# Shaping a nanobody against a DUF1330 protein

A proline sits in a helix on the surface of our target, a DUF1330 domain-containing protein from Alphaproteobacteria. Its rigid, nonpolar ring lies between two acidic residues, an aspartate and a glutamate, so this short stretch offers a binder both greasy and charged surface.

Target sequence: MKKGYILGQITITDPEKYQKYASETEKIINKFGGRYLVRGGTQSVAEGTPPGNRDVVVEFDSLEKAKEFYHSTEYAEIIDFRKQNSTGYILLVEGY

Starting nanobody (VHH) sequence: EVQLVESGGGLVQAGGSLRLSCVASGIRWTFYVFAWYRQPPGNERDWVATIPSAQVQSADSVKGRFTVSRDNAKNTLYLQMNSLEPEDTATYYCWDYRRNIWGQGTLVTVSS

This is the structural model for those sequences.
Amino acid sequence: MKKGYILGQITITDPEKYQKYASETEKIINKFGGRYLVRGGTQSVAEGTPPGNRDVVVEFDSLEKAKEFYHSTEYAEIIDFRKQNSTGYILLVEGY
Amino acid sequence: EVQLVESGGGLVQAGGSLRLSCVASGIRWTFYVFAWYRQPPGNERDWVATIPSAQVQSADSVKGRFTVSRDNAKNTLYLQMNSLEPEDTATYYCWDYRRNIWGQGTLVTVSS
Repeated sequence: MKKGYILGQITITDPEKYQKYASETEKIINKFGGRYLVRGGTQSVAEGTPPGNRDVVVEFDSLEKAKEFYHSTEYAEIIDFRKQNSTGYILLVEGY
Repeated sequence: EVQLVESGGGLVQAGGSLRLSCVASGIRWTFYVFAWYRQPPGNERDWVATIPSAQVQSADSVKGRFTVSRDNAKNTLYLQMNSLEPEDTATYYCWDYRRNIWGQGTLVTVSS
């Protein structure tokens, strides 16, 4: 079965408010069977201009599980702390 | 343990400039996000600017006037404040994202 991924490149603006999001995300991700593979690790830009300097990669057992997490009631309660205190993008992507 | 100590505050006339310093000890800078906040008298603490490892972000109210920089060799974060206005009067704090540690603050008073 192909895995599902959340890929994101974001830049934190108000980090104290962003921390209210970040402190809860792993617990919620784990409830949907997900795990972080990259969570704000050191970024080295090989080429191009990334839209953010904080990279995240979360792996789920399927793209459907990633969608369940992203649209969950639990995630909905915290998503605004990310959206209002960062810029960048989030993608839901099927694995190889 | 990480300690944050701000300095450089003081009284300045409107239109003037100040440079604040935040010295961090105990942990390598390359692993942490740091930010400046300010608390005007009688008001809530407001975000001013953030310095992640690659790119600086700042609040709209100070964009173009305040610049954040860092000197990794000295473990020091700077806030350069130009074109100061009386509304910039506040106690300024640096903050360590990973450890949730605040400095004690440095007072900036801008007179008209």

Every structure and outcome here reflects a computed prediction of the interface, not a laboratory measurement. Each design makes one swap in the baseline, the best nanobody so far, and is compared with it. Residues are numbered sequentially along each chain, not by an antibody scheme. The first baseline is the starting nanobody, which cannot be placed reliably on the target.

## 1. Tyrosine 97 to asparagine

Swapping tyrosine 97 to asparagine, in the binder's CDR3 loop, gives a poorer predicted binder. A short amide replaces an aromatic ring, but neither version has a trustworthy pose, so contacts cannot explain the result.

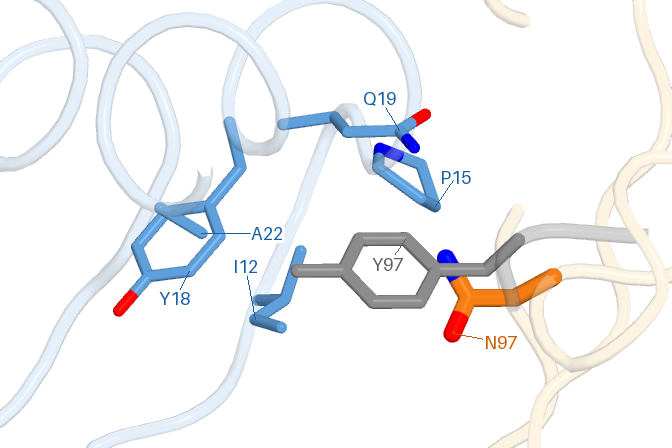
Tyrosine 97 to asparagine, with the old side chain in gray, the new one in orange, and target Ile12, Pro15, Tyr18, Gln19 and Ala22 in blue. Each close-up shows one of several predicted models, with close polar atoms joined by dashes; a bond that most other predictions lack is treated as absent in the text.

## 2. Tyrosine 97 to phenylalanine

The swap of tyrosine 97 to phenylalanine ranks worse. It keeps the ring and removes only the hydroxyl, and the nanobody's placement remains uncertain.

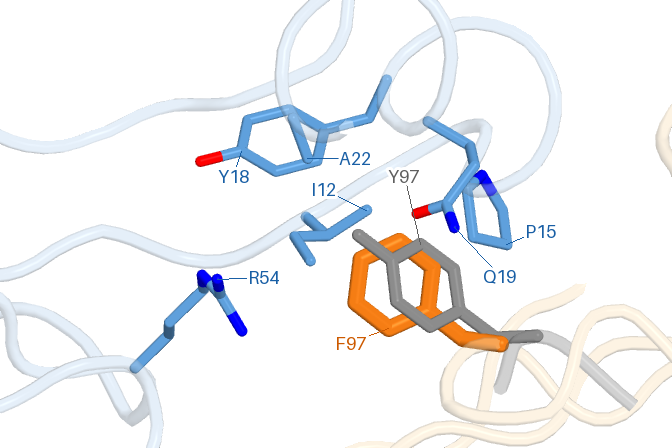
Tyrosine 97 to phenylalanine, with target Ile12, Pro15, Tyr18, Gln19, Ala22 and Arg54.

## 3. Tyrosine 97 to lysine

With tyrosine 97 changed to lysine, predicted affinity falls. A flexible, positively charged side chain brings no dependable binding mode.

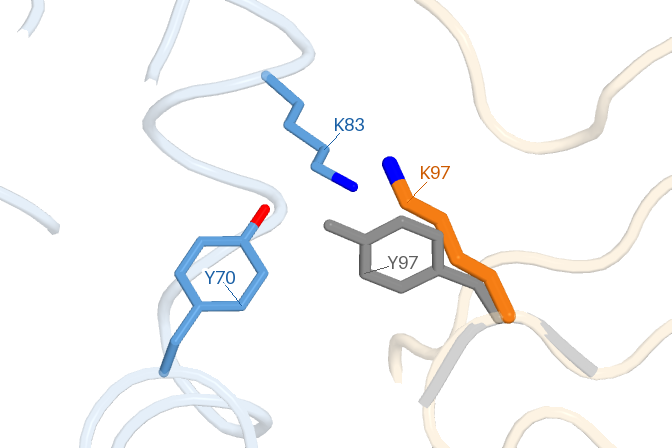
Tyrosine 97 to lysine, with the old binder overlaid on the new pose and target Tyr70 and Lys83 shown.

## 4. Tyrosine 97 to serine

Changing tyrosine 97 to serine is predicted to be damaging. Serine offers a hydroxyl without the ring, and the complex is still unsettled.

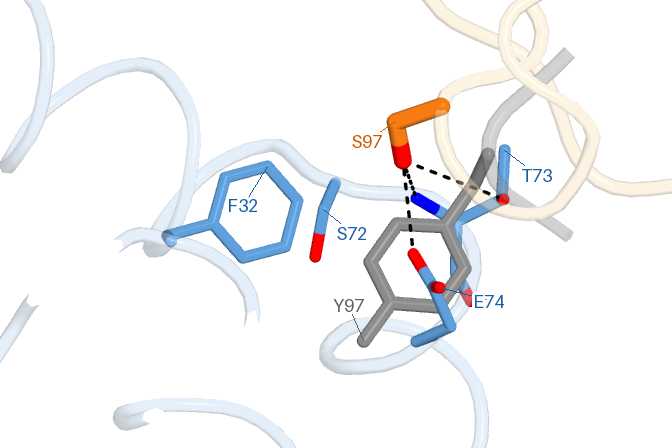
Tyrosine 97 to serine, with the old binder overlaid on the new pose and target Phe32, Ser72, Thr73 and Glu74 shown.

## 5. Alanine 54 to valine

In the binder's CDR2, alanine 54 to valine ranks worse. Valine adds branched, nonpolar bulk, but without a reliable pose we cannot say what that bulk meets.

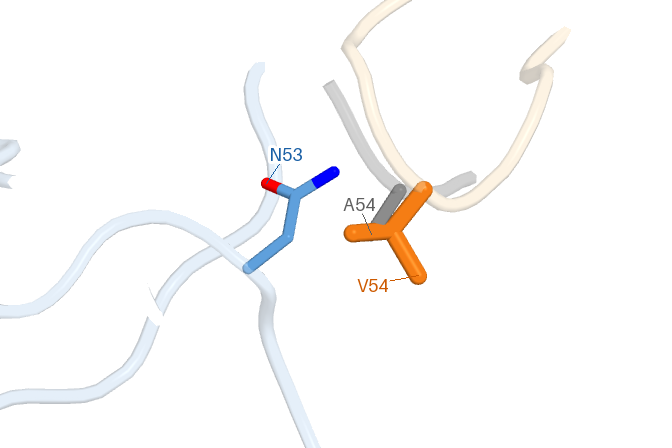
Alanine 54 to valine, with target Asn53.

## 6. Alanine 35 to isoleucine

Swapping alanine 35 to isoleucine, at the end of CDR1, yields a poorer predicted binder. The larger side chain may be hard to accommodate, though there are no credible contacts to check this against.

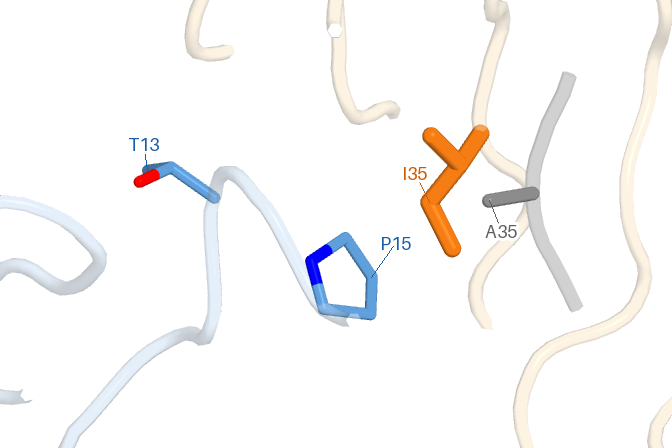
Alanine 35 to isoleucine, with target Thr13 and Pro15.

## 7. Tyrosine 97 to glutamine

Back in CDR3, tyrosine 97 to glutamine lowers predicted affinity. This amide reaches farther than asparagine's, yet it too leaves the pose in doubt.

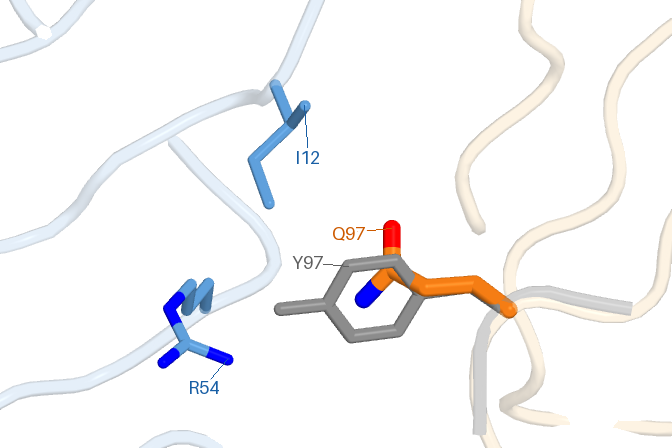
Tyrosine 97 to glutamine, with the old binder overlaid on the new pose and target Ile12 and Arg54 shown.

## 8. Tryptophan 95 to glutamate

The swap of tryptophan 95 to glutamate, also in CDR3, is predicted to be damaging. It trades a broad aromatic surface for a negative charge, and no convincing complex emerges to show which change matters.

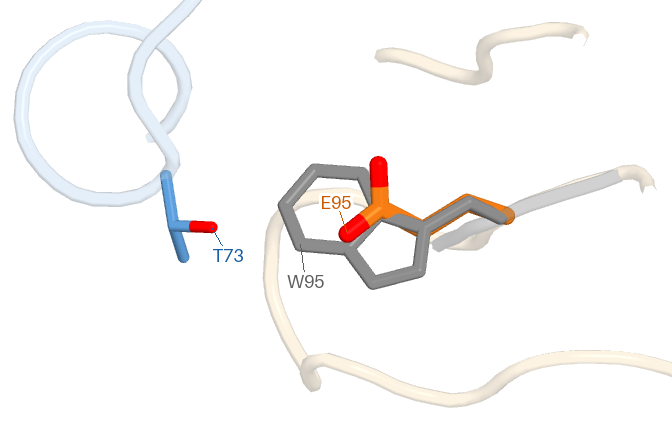
Tryptophan 95 to glutamate, with the old binder overlaid on the new pose and target Thr73 shown.

## 9. Tyrosine 97 to glutamate

Changing tyrosine 97 to glutamate ranks worse. A negative charge here leaves the placement unresolved, as a positive one does, and the starting nanobody remains the baseline.

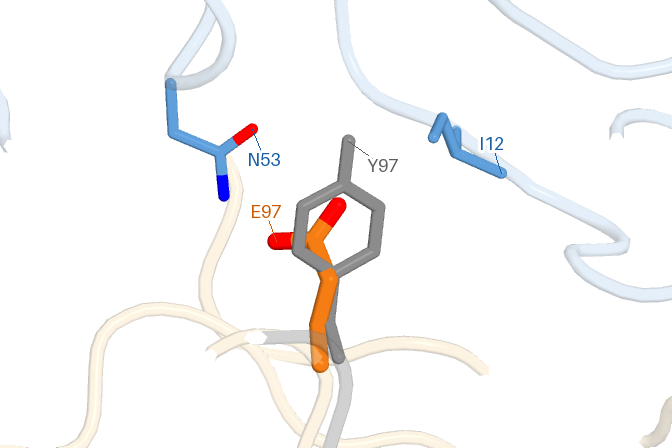
Tyrosine 97 to glutamate, with the old binder overlaid on the new pose and target Ile12 and Asn53 shown.

## 10. Proline 52 to serine

Swapping proline 52 to serine, in CDR2, gives a better predicted binder. The nanobody now adopts a well-defined pose, in which its Ser52 hydrogen-bonds to Asn53 on a target strand, with both backbone and side chain involved.

Proline restricts the backbone and has no amide hydrogen to donate. Serine relaxes that restriction and supplies both an amide hydrogen and a hydroxyl, which suit a polar partner such as asparagine. Either the freedom or the bonding could account for the gain. This design becomes the baseline.

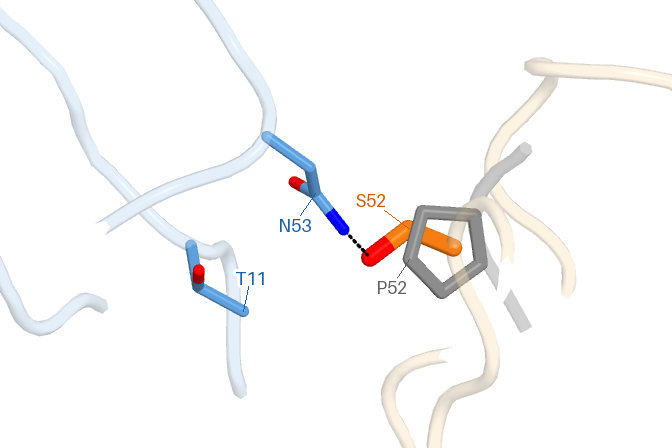
Proline 52 to serine, with target Thr11 and Asn53.

## 11. Phenylalanine 31 to lysine

With phenylalanine 31 changed to lysine in CDR1, the modelled interface deteriorates. The binder's Phe31 has no consistent contact with the target, yet the pose becomes unreliable after the swap. Direct contacts do not explain this; perhaps the ring helps hold the binder's loops in shape.

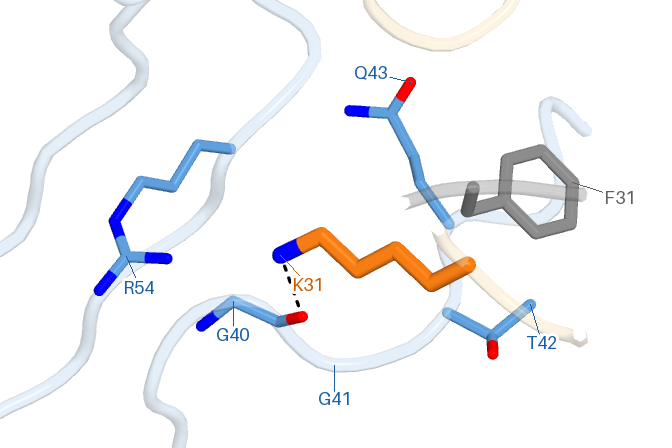
Phenylalanine 31 to lysine, with target Gly40, Gly41, Thr42, Gln43 and Arg54.

## 12. Glutamine 55 to serine

Changing glutamine 55 to serine, in CDR2, is predicted to be tolerated, ranking about level with the baseline. The binder's Gln55 hydrogen-bonds to target Thr11, whereas the shorter serine only grazes target Thr11 and Asn53. That bond therefore seems to contribute little. The baseline keeps Gln55.

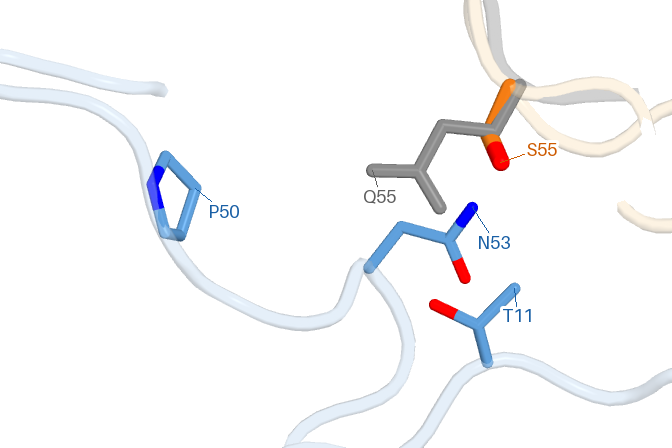
Glutamine 55 to serine, with target Thr11, Pro50 and Asn53.

## 13. Tyrosine 97 to tryptophan

On swapping tyrosine 97 to tryptophan, predicted affinity rises sharply. In the baseline, the binder's Tyr97 rests against target Ile12, Pro15, Tyr18 and Gln19. Trp97 keeps these partners, reaches along the helix to Ala22, and adds a backbone hydrogen bond to Gln19. Its larger, fused ring system plausibly covers this mostly nonpolar patch more completely. That would fit the poor showing of the smaller replacements, including phenylalanine, although those designs lack Ser52 and are not strictly comparable.

Contacts also shift elsewhere. The binder's Gln55 gives up its hydrogen bond to target Thr11, and instead bonds to and lies against target Asn53. The binder's Arg45 loses a salt bridge with target Glu16, and its Arg98 loses a hydrogen bond to the backbone of target Gly40. The gains apparently outweigh these losses, and Trp97 joins Ser52 in the baseline.

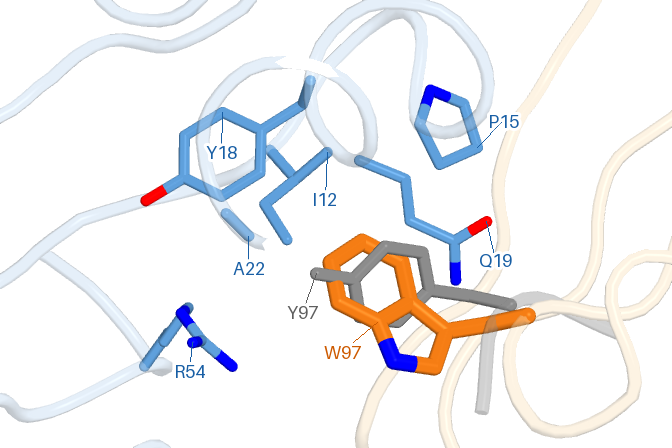
Tyrosine 97 to tryptophan, with target Ile12, Pro15, Tyr18, Gln19, Ala22 and Arg54.

## 14. Tryptophan 95 to tyrosine

The swap of tryptophan 95 to tyrosine produces a poorer predicted binder. The binder's Trp95 spans target Pro15, Glu16 and Gln19, while tyrosine covers only Pro15 and Glu16.

Elsewhere, the binder's Tyr37 gains contact with target Pro15, its Arg45 recovers the salt bridge with target Glu16, and its Gln55 bonds to target Thr11 again. These additions do not compensate, which suggests that broad coverage of the helix matters more. Trp95 stays.

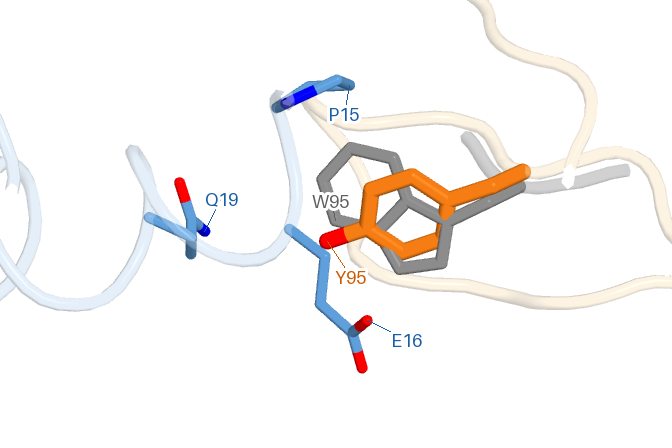
Tryptophan 95 to tyrosine, with target Pro15, Glu16 and Gln19.

## 15. Asparagine 100 to serine

With asparagine 100 changed to serine in CDR3, the modelled interface improves. The binder's Asn100 merely brushes target Gln19, whereas Ser100 hydrogen-bonds to it. Both side chains are polar, so the advantage probably lies in geometry, with the compact hydroxyl better placed to meet the glutamine. Ser100 is carried into the baseline.

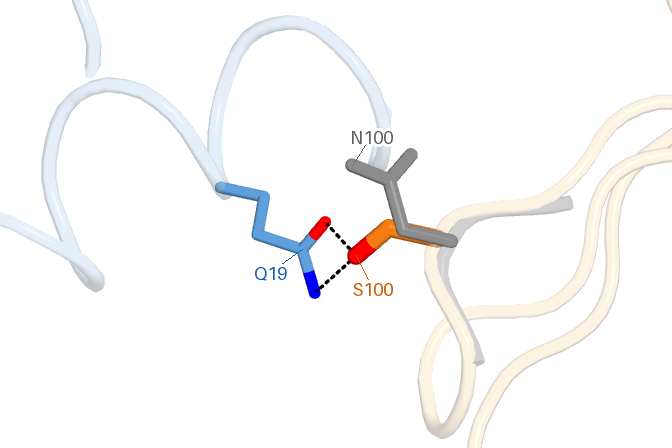
Asparagine 100 to serine, with target Gln19.

## 16. Serine 53 to lysine

Changing the binder's serine 53 to lysine, in CDR2, ranks far worse. Ser53 makes only glancing contact with target Asn53, but with lysine the nanobody no longer has a dependable pose. So light a contact hardly explains the drop. A long, charged side chain may crowd this edge of the interface or disturb the neighbouring Ser52.

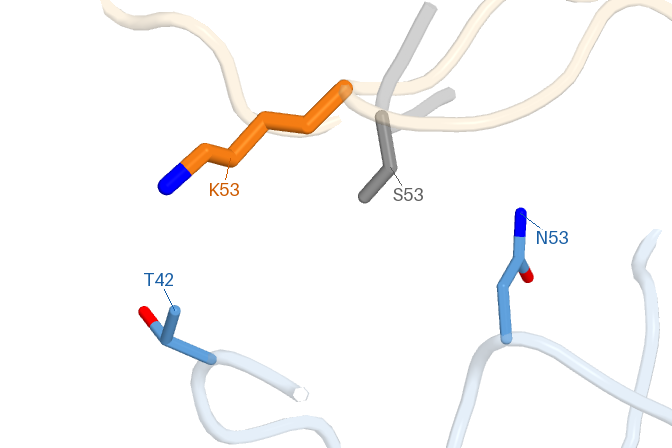
Serine 53 to lysine, with the variant overlaid on the earlier design's pose and target Thr42 and Asn53 shown.

## 17. Tyrosine 32 to aspartate

Swapping tyrosine 32 to aspartate, in CDR1, is predicted to be damaging. The binder's Tyr32 hydrogen-bonds to target Arg54, while Asp32 finds no lasting partner on the target. Aspartate can form a salt bridge with arginine, but here it is probably too short to reach. The baseline keeps Tyr32.

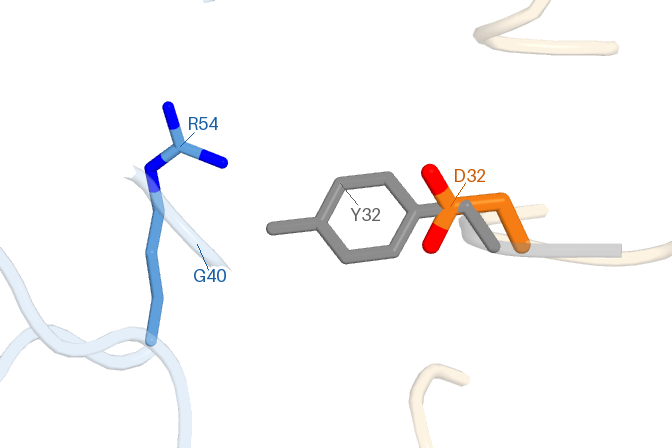
Tyrosine 32 to aspartate, with target Gly40 and Arg54.

## What this target wants from a binder

The best design combines proline 52 to serine, tyrosine 97 to tryptophan and asparagine 100 to serine. It ranks far better than the starting nanobody, and its interface is predicted with confidence.

Final sequence: EVQLVESGGGLVQAGGSLRLSCVASGIRWTFYVFAWYRQPPGNERDWVATISSAQVQSADSVKGRFTVSRDNAKNTLYLQMNSLEPEDTATYYCWDWRRSIWGQGTLVTVSS

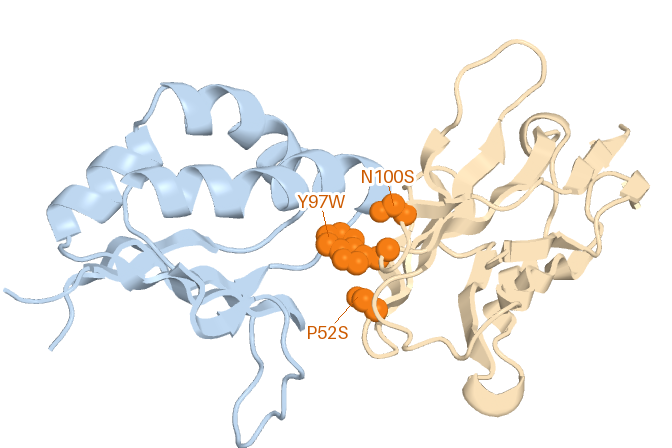
The whole final complex, with the target in pale blue, the binder in pale orange, and the side chains that differ from the start as orange spheres.

The predictions favor large aromatic side chains over the target helix that runs through Pro15 and Ala22. Tryptophan is the best residue tried at both binder positions 95 and 97, and each meets target Pro15 and Gln19. The binder's smaller Val33, Ala35 and Thr50 also gather around that proline. Its framework contributes as well, with Tyr37 against target Asp14 and Glu16, Trp47 against Thr13 and Asp14, and Trp102 against Glu16, although no swap tests these framework residues.

Around this core, the predictions favor hydrogen-bonding side chains of suitable length: serine at binder position 52 for target Asn53, serine at 100 for target Gln19, and tyrosine at 32 for target Arg54. Binder position 55 accepts glutamine or serine, at least before Trp97 is introduced.

On the binder, they disfavor smaller replacements for the tryptophans at 95 and 97, proline at 52, branched bulk at 35 or 54, lysine at 31 or 53, and aspartate at 32. The preferred predicted binder covers the helix with broad rings, borders it with uncharged polar groups that reach their partners, and preserves the residues that may support its own loops.